Mutational analysis of an antibody Fv modelled against the BAZ1A bromodomain

The target was the bromodomain of human BAZ1A (UniProt Q9NRL2), a subunit of chromatin-remodelling complexes. The site was a mostly helical surface carrying several acidic side chains, flanked by loops.

Target sequence: GGVHELSAFEQLVVELVRHDDSWPFLKLVSKIQVPDYYDIIKKPIALNIIREKVNKCEYKLASEFIDDIELMFSNCFEYNPRNTSEAKAGTRLQAFFHIQAQKL

Starting Fv: VH: QVQLQESGPGLVKPSQTLSLTCTVSGYSIDWGYTWHWIRQHPGKGLEWIGSIYYSGRTEYNPSLKSLVTISADTSKNQFSLKLSSVTAADTAVYYCARGPYTKDNYYMDVWGQGTTVTVSS VL: DIQMTQSPSSVSASVGDRVTITCKASQSISSHVAWYQQKPGKAPEPLIHSASYKYSGVPSRFSGSGSGTDFTLTISSLQPEDFATYYCQQANSFPLTFGQGTKLEIK

A model of the two together, with the target as the first chain:
Amino acid sequence: GGVHELSAFEQLVVELVRHDDSWPFLKLVSKIQVPDYYDIIKKPIALNIIREKVNKCEYKLASEFIDDIELMFSNCFEYNPRNTSEAKAGTRLQAFFHIQAQKL
Amino acid sequence: QVQLQESGPGLVKPSQTLSLTCTVSGYSIDWGYTWHWIRQHPGKGLEWIGSIYYSGRTEYNPSLKSLVTISADTSKNQFSLKLSSVTAADTAVYYCARGPYTKDNYYMDVWGQGTTVTVSS
Amino acid sequence: DIQMTQSPSSVSASVGDRVTITCKASQSISSHVAWYQQKPGKAPEPLIHSASYKYSGVPSRFSGSGSGTDFTLTISSLQPEDFATYYCQQANSFPLTFGQGTKLEIK
């Protein structure tokens, strides 16, 4: 149900934020620092936005929450070449997420 | 929740182009993930045909590279397979599937029901 | 291309038996293997990803293990609904490839 799932979503987001490899995902990418990012990535998202959506009870199903987190990783891998620090961090954080998502 | 459904003609003549469409409900195909086509020959195992990322980039099985095109129509929430110059060897059940967009772990977490395609004169 | 070799090709077993299916990759794929169950006339159903991580709803009798090149799927106490064909898939790199399948039949 609703309250139990929302607590699980909050716990998982906190674990993602605490992970050492969360640094590329904490906030939306700066257009000033990365001018072409928003030309390539059409549906930007970050952990702070996902956490706000959990707090506002905007996720009705676990699948909706999972989909936003997978979008976050999809954007990272689409924008960043394989050998970049961002892509490597994304790979490790996504693997951690896939383990944690079993609890949902 | 998310559901995938294949559609297209069940019978195709040799040398023609096989066209299949996967209709996705419950999730927008341009919002993430990687979208796959897989086929299963009669009495044989599974063969990956290719994939299209939510962004429109494609990956193809090298064995089919010059014969296969995968495309997406986001307005219909569909992605499609075209396989040219078919022979009897292309007779199979064709599946669409979805999996996470990743750099190194492309597992498939949702599958369509499959559609049978027979290539016969 | 990474080849996935499953063994056995078929196994005949009784309800209650422990069944182990193996899959060997032609090169190291870390833990990037998935397992699927396919019943006659049906699409493959996901069981396990990342070698050992079960999807929600998959019975506790199923377990997966392995890393590198050698992977196993174990059914600890076979049930009637488990008679199906099982496939492993290497998920590590394109082209994605599947094992040839293991048919599990009633003895």

All structures and binding outcomes were estimated by computation, and none was measured. Binder residues are prefixed HC (heavy chain) or LC (light chain), and unprefixed residues belong to the target. Numbering runs sequentially along each chain rather than following an antibody scheme.

In the starting model, CDR-H1 lay against K43, D67 and E70, and CDR-H2 against S74, N75 and E78. CDR-H3 reached across F77 and R82 to Q94 and H98, while CDR-L2 met I99 and Q102. Each trial was made on the best design so far and compared with it.

Trial 1 introduced HC K103Q + LC K54L. HC K103, in CDR-H3, had rested on F77, hydrogen-bonded to the backbone of F77 and N80, and bonded to R82 through its own backbone. LC K54 had made a backbone hydrogen bond to Q102. The pair was predicted to help binding and was carried forward. HC Q103 gave up the bonds to the F77 and N80 backbone but packed against both F77 and R82, and the bonds to R82 and Q102 persisted. A neutral amide may sit more comfortably than lysine beside the positive R82, although the two mutations were not separated.

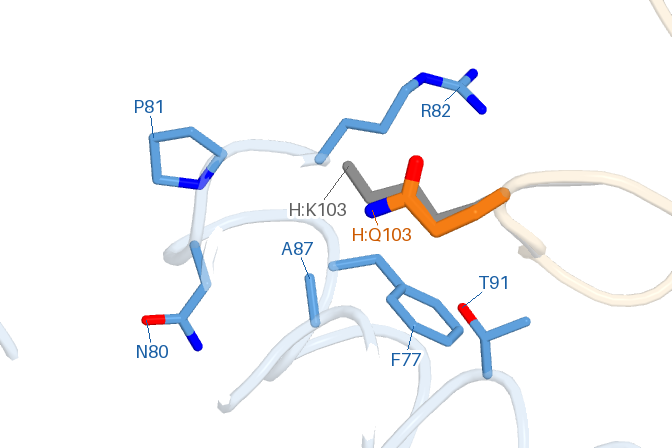
HC K103Q near F77, N80 and R82, with the old side chain in gray, the new one in orange and target residues in blue. Throughout, dashed lines are the polar contacts of just the one model drawn; the text follows the consensus of the predictions, so the two can differ.

Trial 2 introduced HC Y54W + HC Q103K. HC Y54, in CDR-H2, had lain against S74 and E78 and hydrogen-bonded to N75 and the backbone of S74 and N75, while HC Q103 had contacted F77 and R82. Given these mutations, the variant was expected to fall far short of the best design so far and was set aside. It could not be placed reliably on the target. Because the starting interface had accommodated HC K103, the likelier cause was the tryptophan, which is bulkier than tyrosine and lacks its hydroxyl.

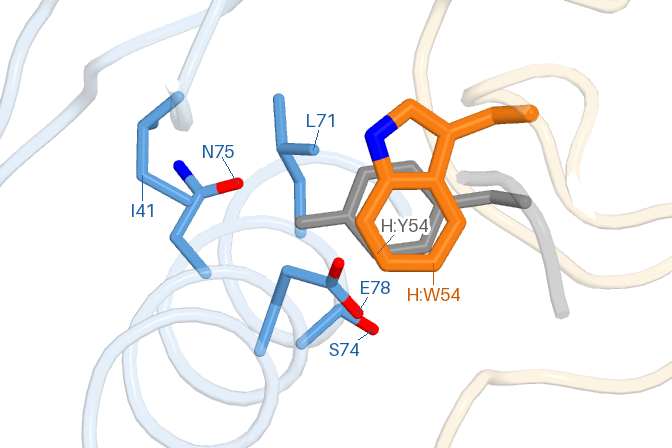
HC Y54W, shown with L71, S74, N75 and E78.

Trial 3 combined HC S55K + HC Q103K. HC S55 had touched and hydrogen-bonded to E78, and HC Q103 had lain against F77 and R82. Modelled in complex with the target, the variant seemed a much weaker binder and was not kept. Its position was too uncertain to assign contacts. Lysine might complement E78 in charge, but its length may suit this close approach poorly. This trial alone could not apportion the loss.

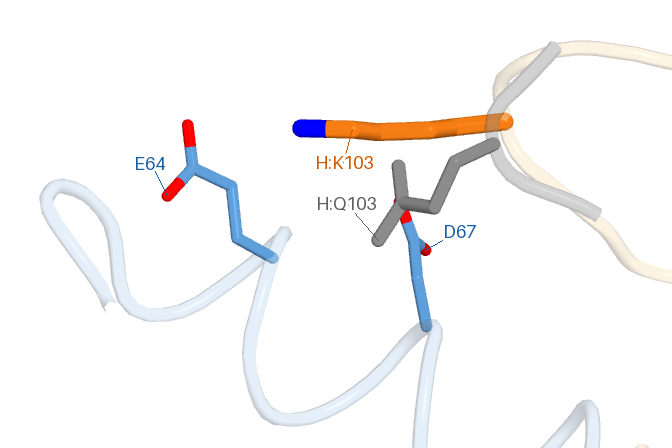
HC Q103K, shown with E64 and D67.

Trial 4 tested HC T102N, at a CDR-H3 position that had only grazed F77 and Q94. The mutation was predicted to hurt binding severely and was dropped. No dependable binding mode emerged, and the sparse contacts of threonine did not explain so large an effect. Its β-branched side chain may help to shape the loop.

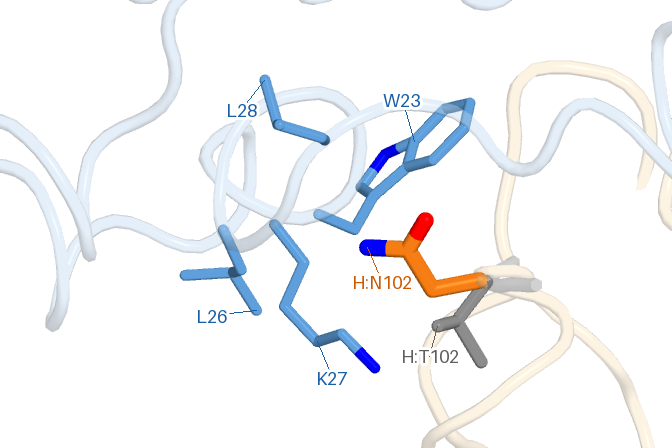
HC T102N, shown with W23, L26, K27 and L28.

Trial 5 tested HC Y101W. This CDR-H3 tyrosine had packed against S74, F77 and E78, with a hydrogen bond to E78 and another from its backbone to Q94. With tryptophan, the variant was expected to bind far less well than the best design so far and was discarded. The model gave no trustworthy arrangement of the complex. The larger indole probably could not reproduce both the fit of the tyrosine ring and its bond to E78.

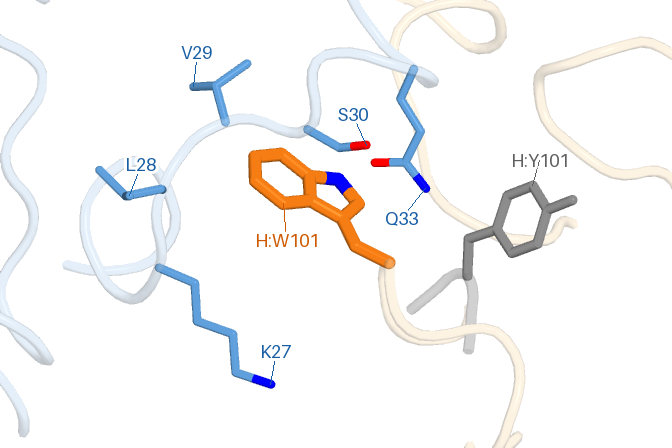
HC Y101W, shown with K27, L28, V29, S30 and Q33.

Trial 6 combined HC R57Q + HC Q103K. HC R57, in CDR-H2, had formed a salt bridge with E78, and HC Q103 had contacted F77 and R82. The modelled variant appeared a much weaker binder and was not retained. Its placement on the target was unresolved. Removing the charge that paired with E78 was a plausible cause, but the accompanying lysine may also have contributed.

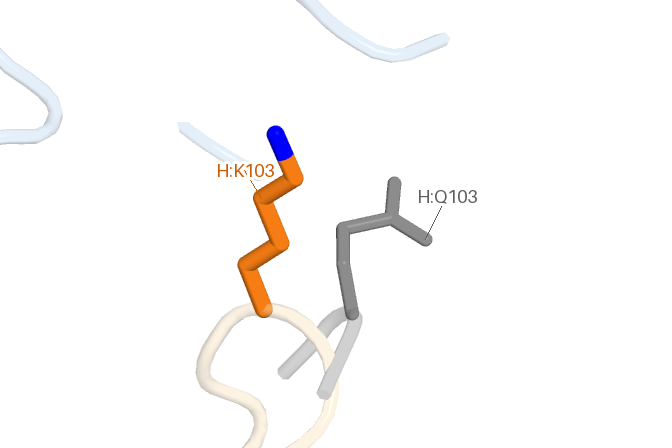
Close-up of HC Q103K, with only the binder drawn.

Trial 7 introduced HC Y27H + LC H49Y. HC Y27, in CDR-H1, had rested against D67, and the framework residue LC H49 had made only glancing contact with H98 and Q102. Together the mutations were predicted to improve binding, and both were carried forward. HC H27 kept the packing and added a hydrogen bond to D67, while LC Y49 bonded to the backbone of H98 and packed against Q102. Either new attachment, or both, could have accounted for the gain.

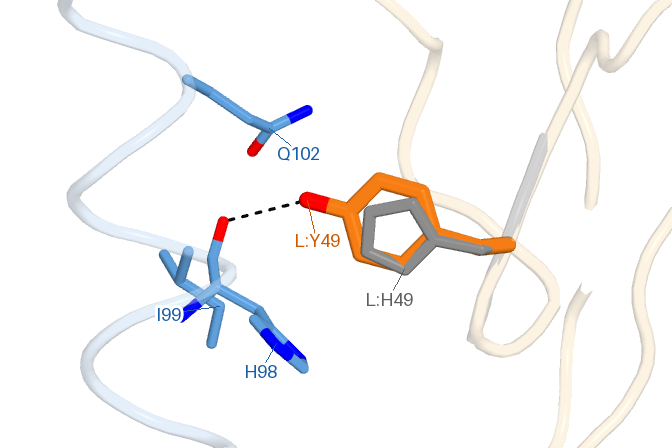
LC H49Y, shown with H98, I99 and Q102.

Trial 8 tested HC W31L in CDR-H1. In the best design so far, the tryptophan had covered K43, D67 and L71 and hydrogen-bonded to D68. Given leucine, the variant was expected roughly to equal that design in binding, and HC W31 was retained. Leucine only brushed K43, D67 and L71, and HC H27 lost its packing against D67. That these losses cost so little suggested that the bulk of tryptophan brought little net benefit.

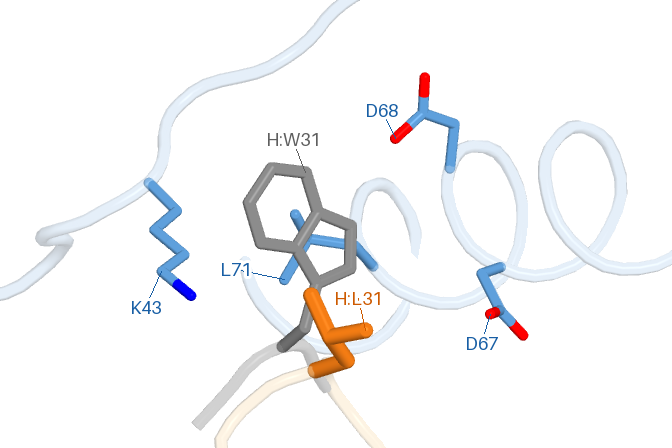
HC W31L, shown with K43, D67, D68 and L71.

Trial 9 tested HC W31F, replacing the same tryptophan beside K43, D67, D68 and L71. In the modelled complex, the variant seemed about as strong a binder and was not adopted. Phenylalanine lay against D67 and L71 but could not hydrogen-bond to D68. Elsewhere, HC H27 no longer packed against D67, and HC Q103 shifted its packing from R82 to T91. A smaller, nonpolar ring was apparently tolerated without advantage.

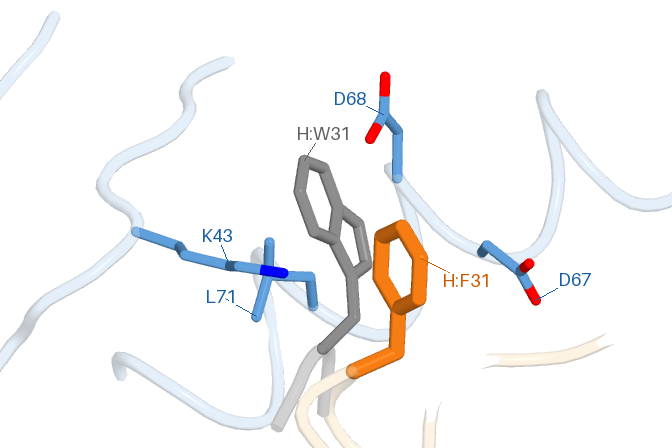
HC W31F, shown with K43, D67, D68 and L71.

Trial 10 tested HC T102L, where threonine had lightly touched F77 and Q94. The mutation was predicted to weaken binding greatly and was rejected. The Fv adopted a different pose, with leucine in marginal contact with K42 and K43. Asparagine and leucine differ in polarity but both branch farther from the backbone than threonine, so this position probably depended on compact shape.

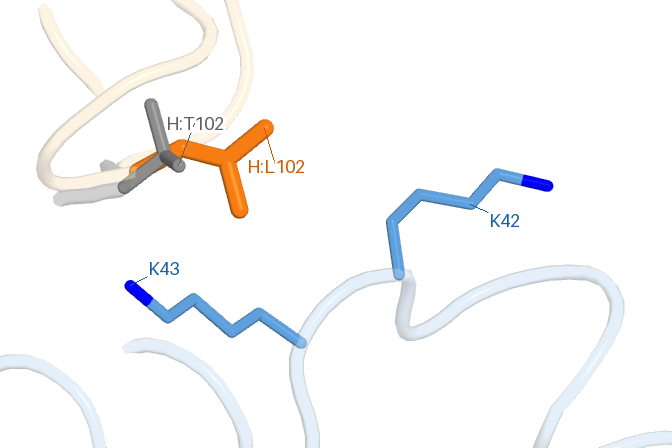
HC T102L, shown with K42 and K43.

Trial 11 tested HC W31Y, again replacing the indole that had contacted K43, D67 and L71 and bonded to D68. With this mutation, the variant was expected to surpass the best design so far in binding, and it was carried forward. HC Y31 packed against K43, D68 and L71 and kept a hydrogen bond to D68. Tyrosine may have fitted better than tryptophan while supplying the donor that leucine and phenylalanine lacked.

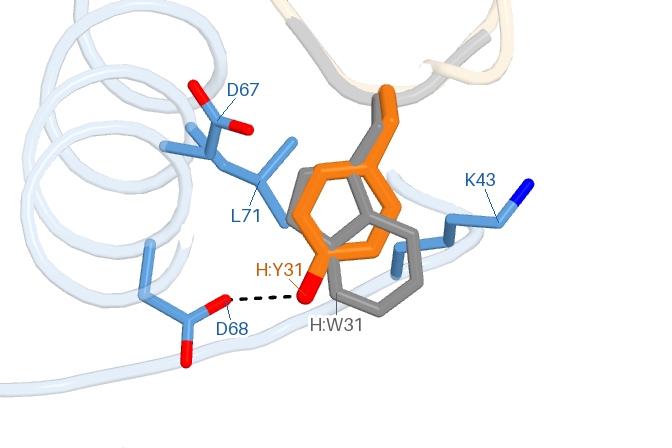
HC W31Y, shown with K43, D67, D68 and L71.

Trial 12 tested HC S55K alone, removing the serine that had hydrogen-bonded to E78. As modelled, the variant appeared a far weaker binder and was set aside. Lysine still touched E78 but bonded instead to the backbone of I40. HC Y106 gained a hydrogen bond to R82, yet HC R57 came close to the like charge of that residue. HC Y31 lost its packing against K43, HC Y33 its backbone bond to S74, and HC Y54 its packing against L71. The long side chain seemed to have displaced its neighbours, and it may have sufficed to cause the loss in trial 3.

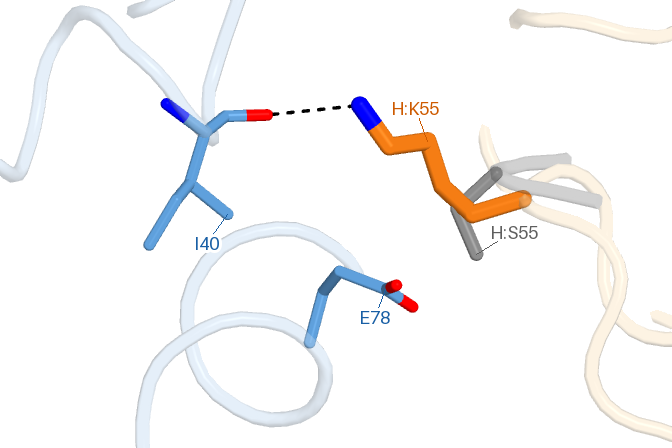
HC S55K, shown with I40 and E78.

Trial 13 combined HC Y31H + LC Y53M. HC Y31 had contacted K43, D68 and L71, and LC Y53, in CDR-L2, had lain over I99 and Q102. The pair was predicted to leave binding essentially unchanged and was not adopted. HC H31 hydrogen-bonded to K43 and D68 and packed against D67 and L71, while LC M53 preserved the contacts of the tyrosine. LC Y49 gained a hydrogen bond to Q102, and HC T102 lost one that it had made to Q94 in the best design so far. Both replacements may have been adequate, although opposing effects could also have cancelled.

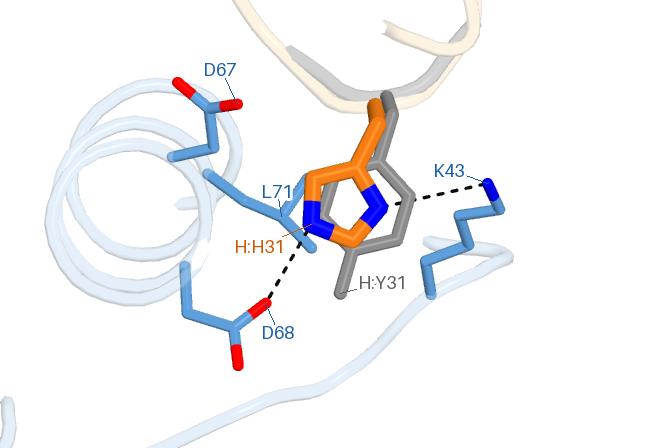
HC Y31H, shown with K43, D67, D68 and L71.

Trial 14 tested HC Y54N. The tyrosine had spanned L71, S74 and E78 and hydrogen-bonded to the side chain and backbone of N75. Given asparagine, binding was expected to fall far below that of the best design so far, and the variant was dropped. HC N54 found no stable contact. The packing of HC Y31 against K43, the bond from HC Y33 to S74 and the salt bridge from HC R57 to E78 also disappeared. The tyrosine thus appeared to seat both CDR-H1 and CDR-H2 on the helix.

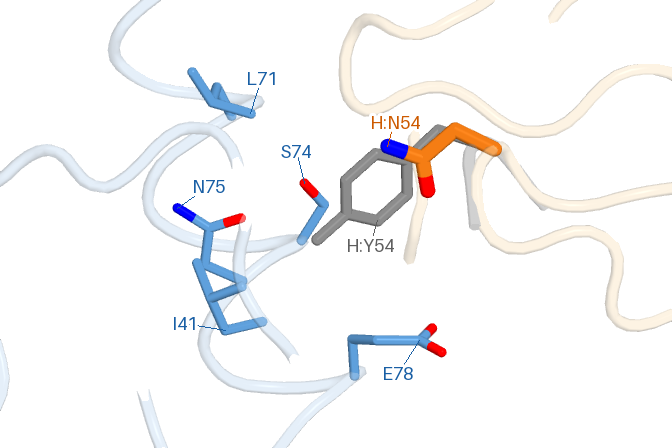
HC Y54N, shown with L71, S74, N75 and E78.

The best design overall was that of trial 11, which carried HC Y27H + HC W31Y + HC K103Q + LC H49Y + LC K54L. It was predicted to bind far better than the starting Fv, and its interface was modelled with confidence.

Final Fv: VH: QVQLQESGPGLVKPSQTLSLTCTVSGHSIDYGYTWHWIRQHPGKGLEWIGSIYYSGRTEYNPSLKSLVTISADTSKNQFSLKLSSVTAADTAVYYCARGPYTQDNYYMDVWGQGTTVTVSS VL: DIQMTQSPSSVSASVGDRVTITCKASQSISSHVAWYQQKPGKAPEPLIYSASYLYSGVPSRFSGSGSGTDFTLTISSLQPEDFATYYCQQANSFPLTFGQGTKLEIK

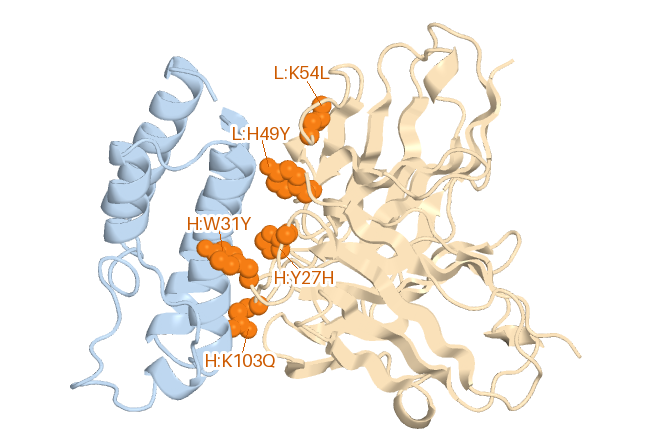
The final complex, with the target in pale blue, the binder in pale orange and side chains that differ from the start as orange spheres.

Taken together, the predictions favoured a binder centred on the helical stretch from S74 to E78. Tyrosines at HC 54 and HC 101 supplied packing and hydrogen bonds, a small hydroxyl at HC 55 and a positive charge at HC 57 engaged E78, and threonine was preferred at HC 102. Near D67 and D68, the favoured design presented rings able to donate hydrogen bonds, most clearly tyrosine at HC 31. It also had histidine at HC 27, neutral glutamine at HC 103 beside R82, tyrosine at LC 49 against H98 and leucine at LC 54, although each was tested only within a pair. The salt bridges from HC D30 to K43 and HC R98 to D67, and the contacts of HC Y33, HC P100 and HC Y107, were present but were not probed by mutation.

The models allowed some latitude at HC 31 and possibly at LC 53, where tyrosine or methionine covered I99 and Q102. They disfavoured asparagine at HC 54, lysine at HC 55, tryptophan at HC 101, and asparagine or leucine at HC 102. On the weaker evidence of paired mutations, they also argued against enlarging HC Y54 or neutralizing HC R57.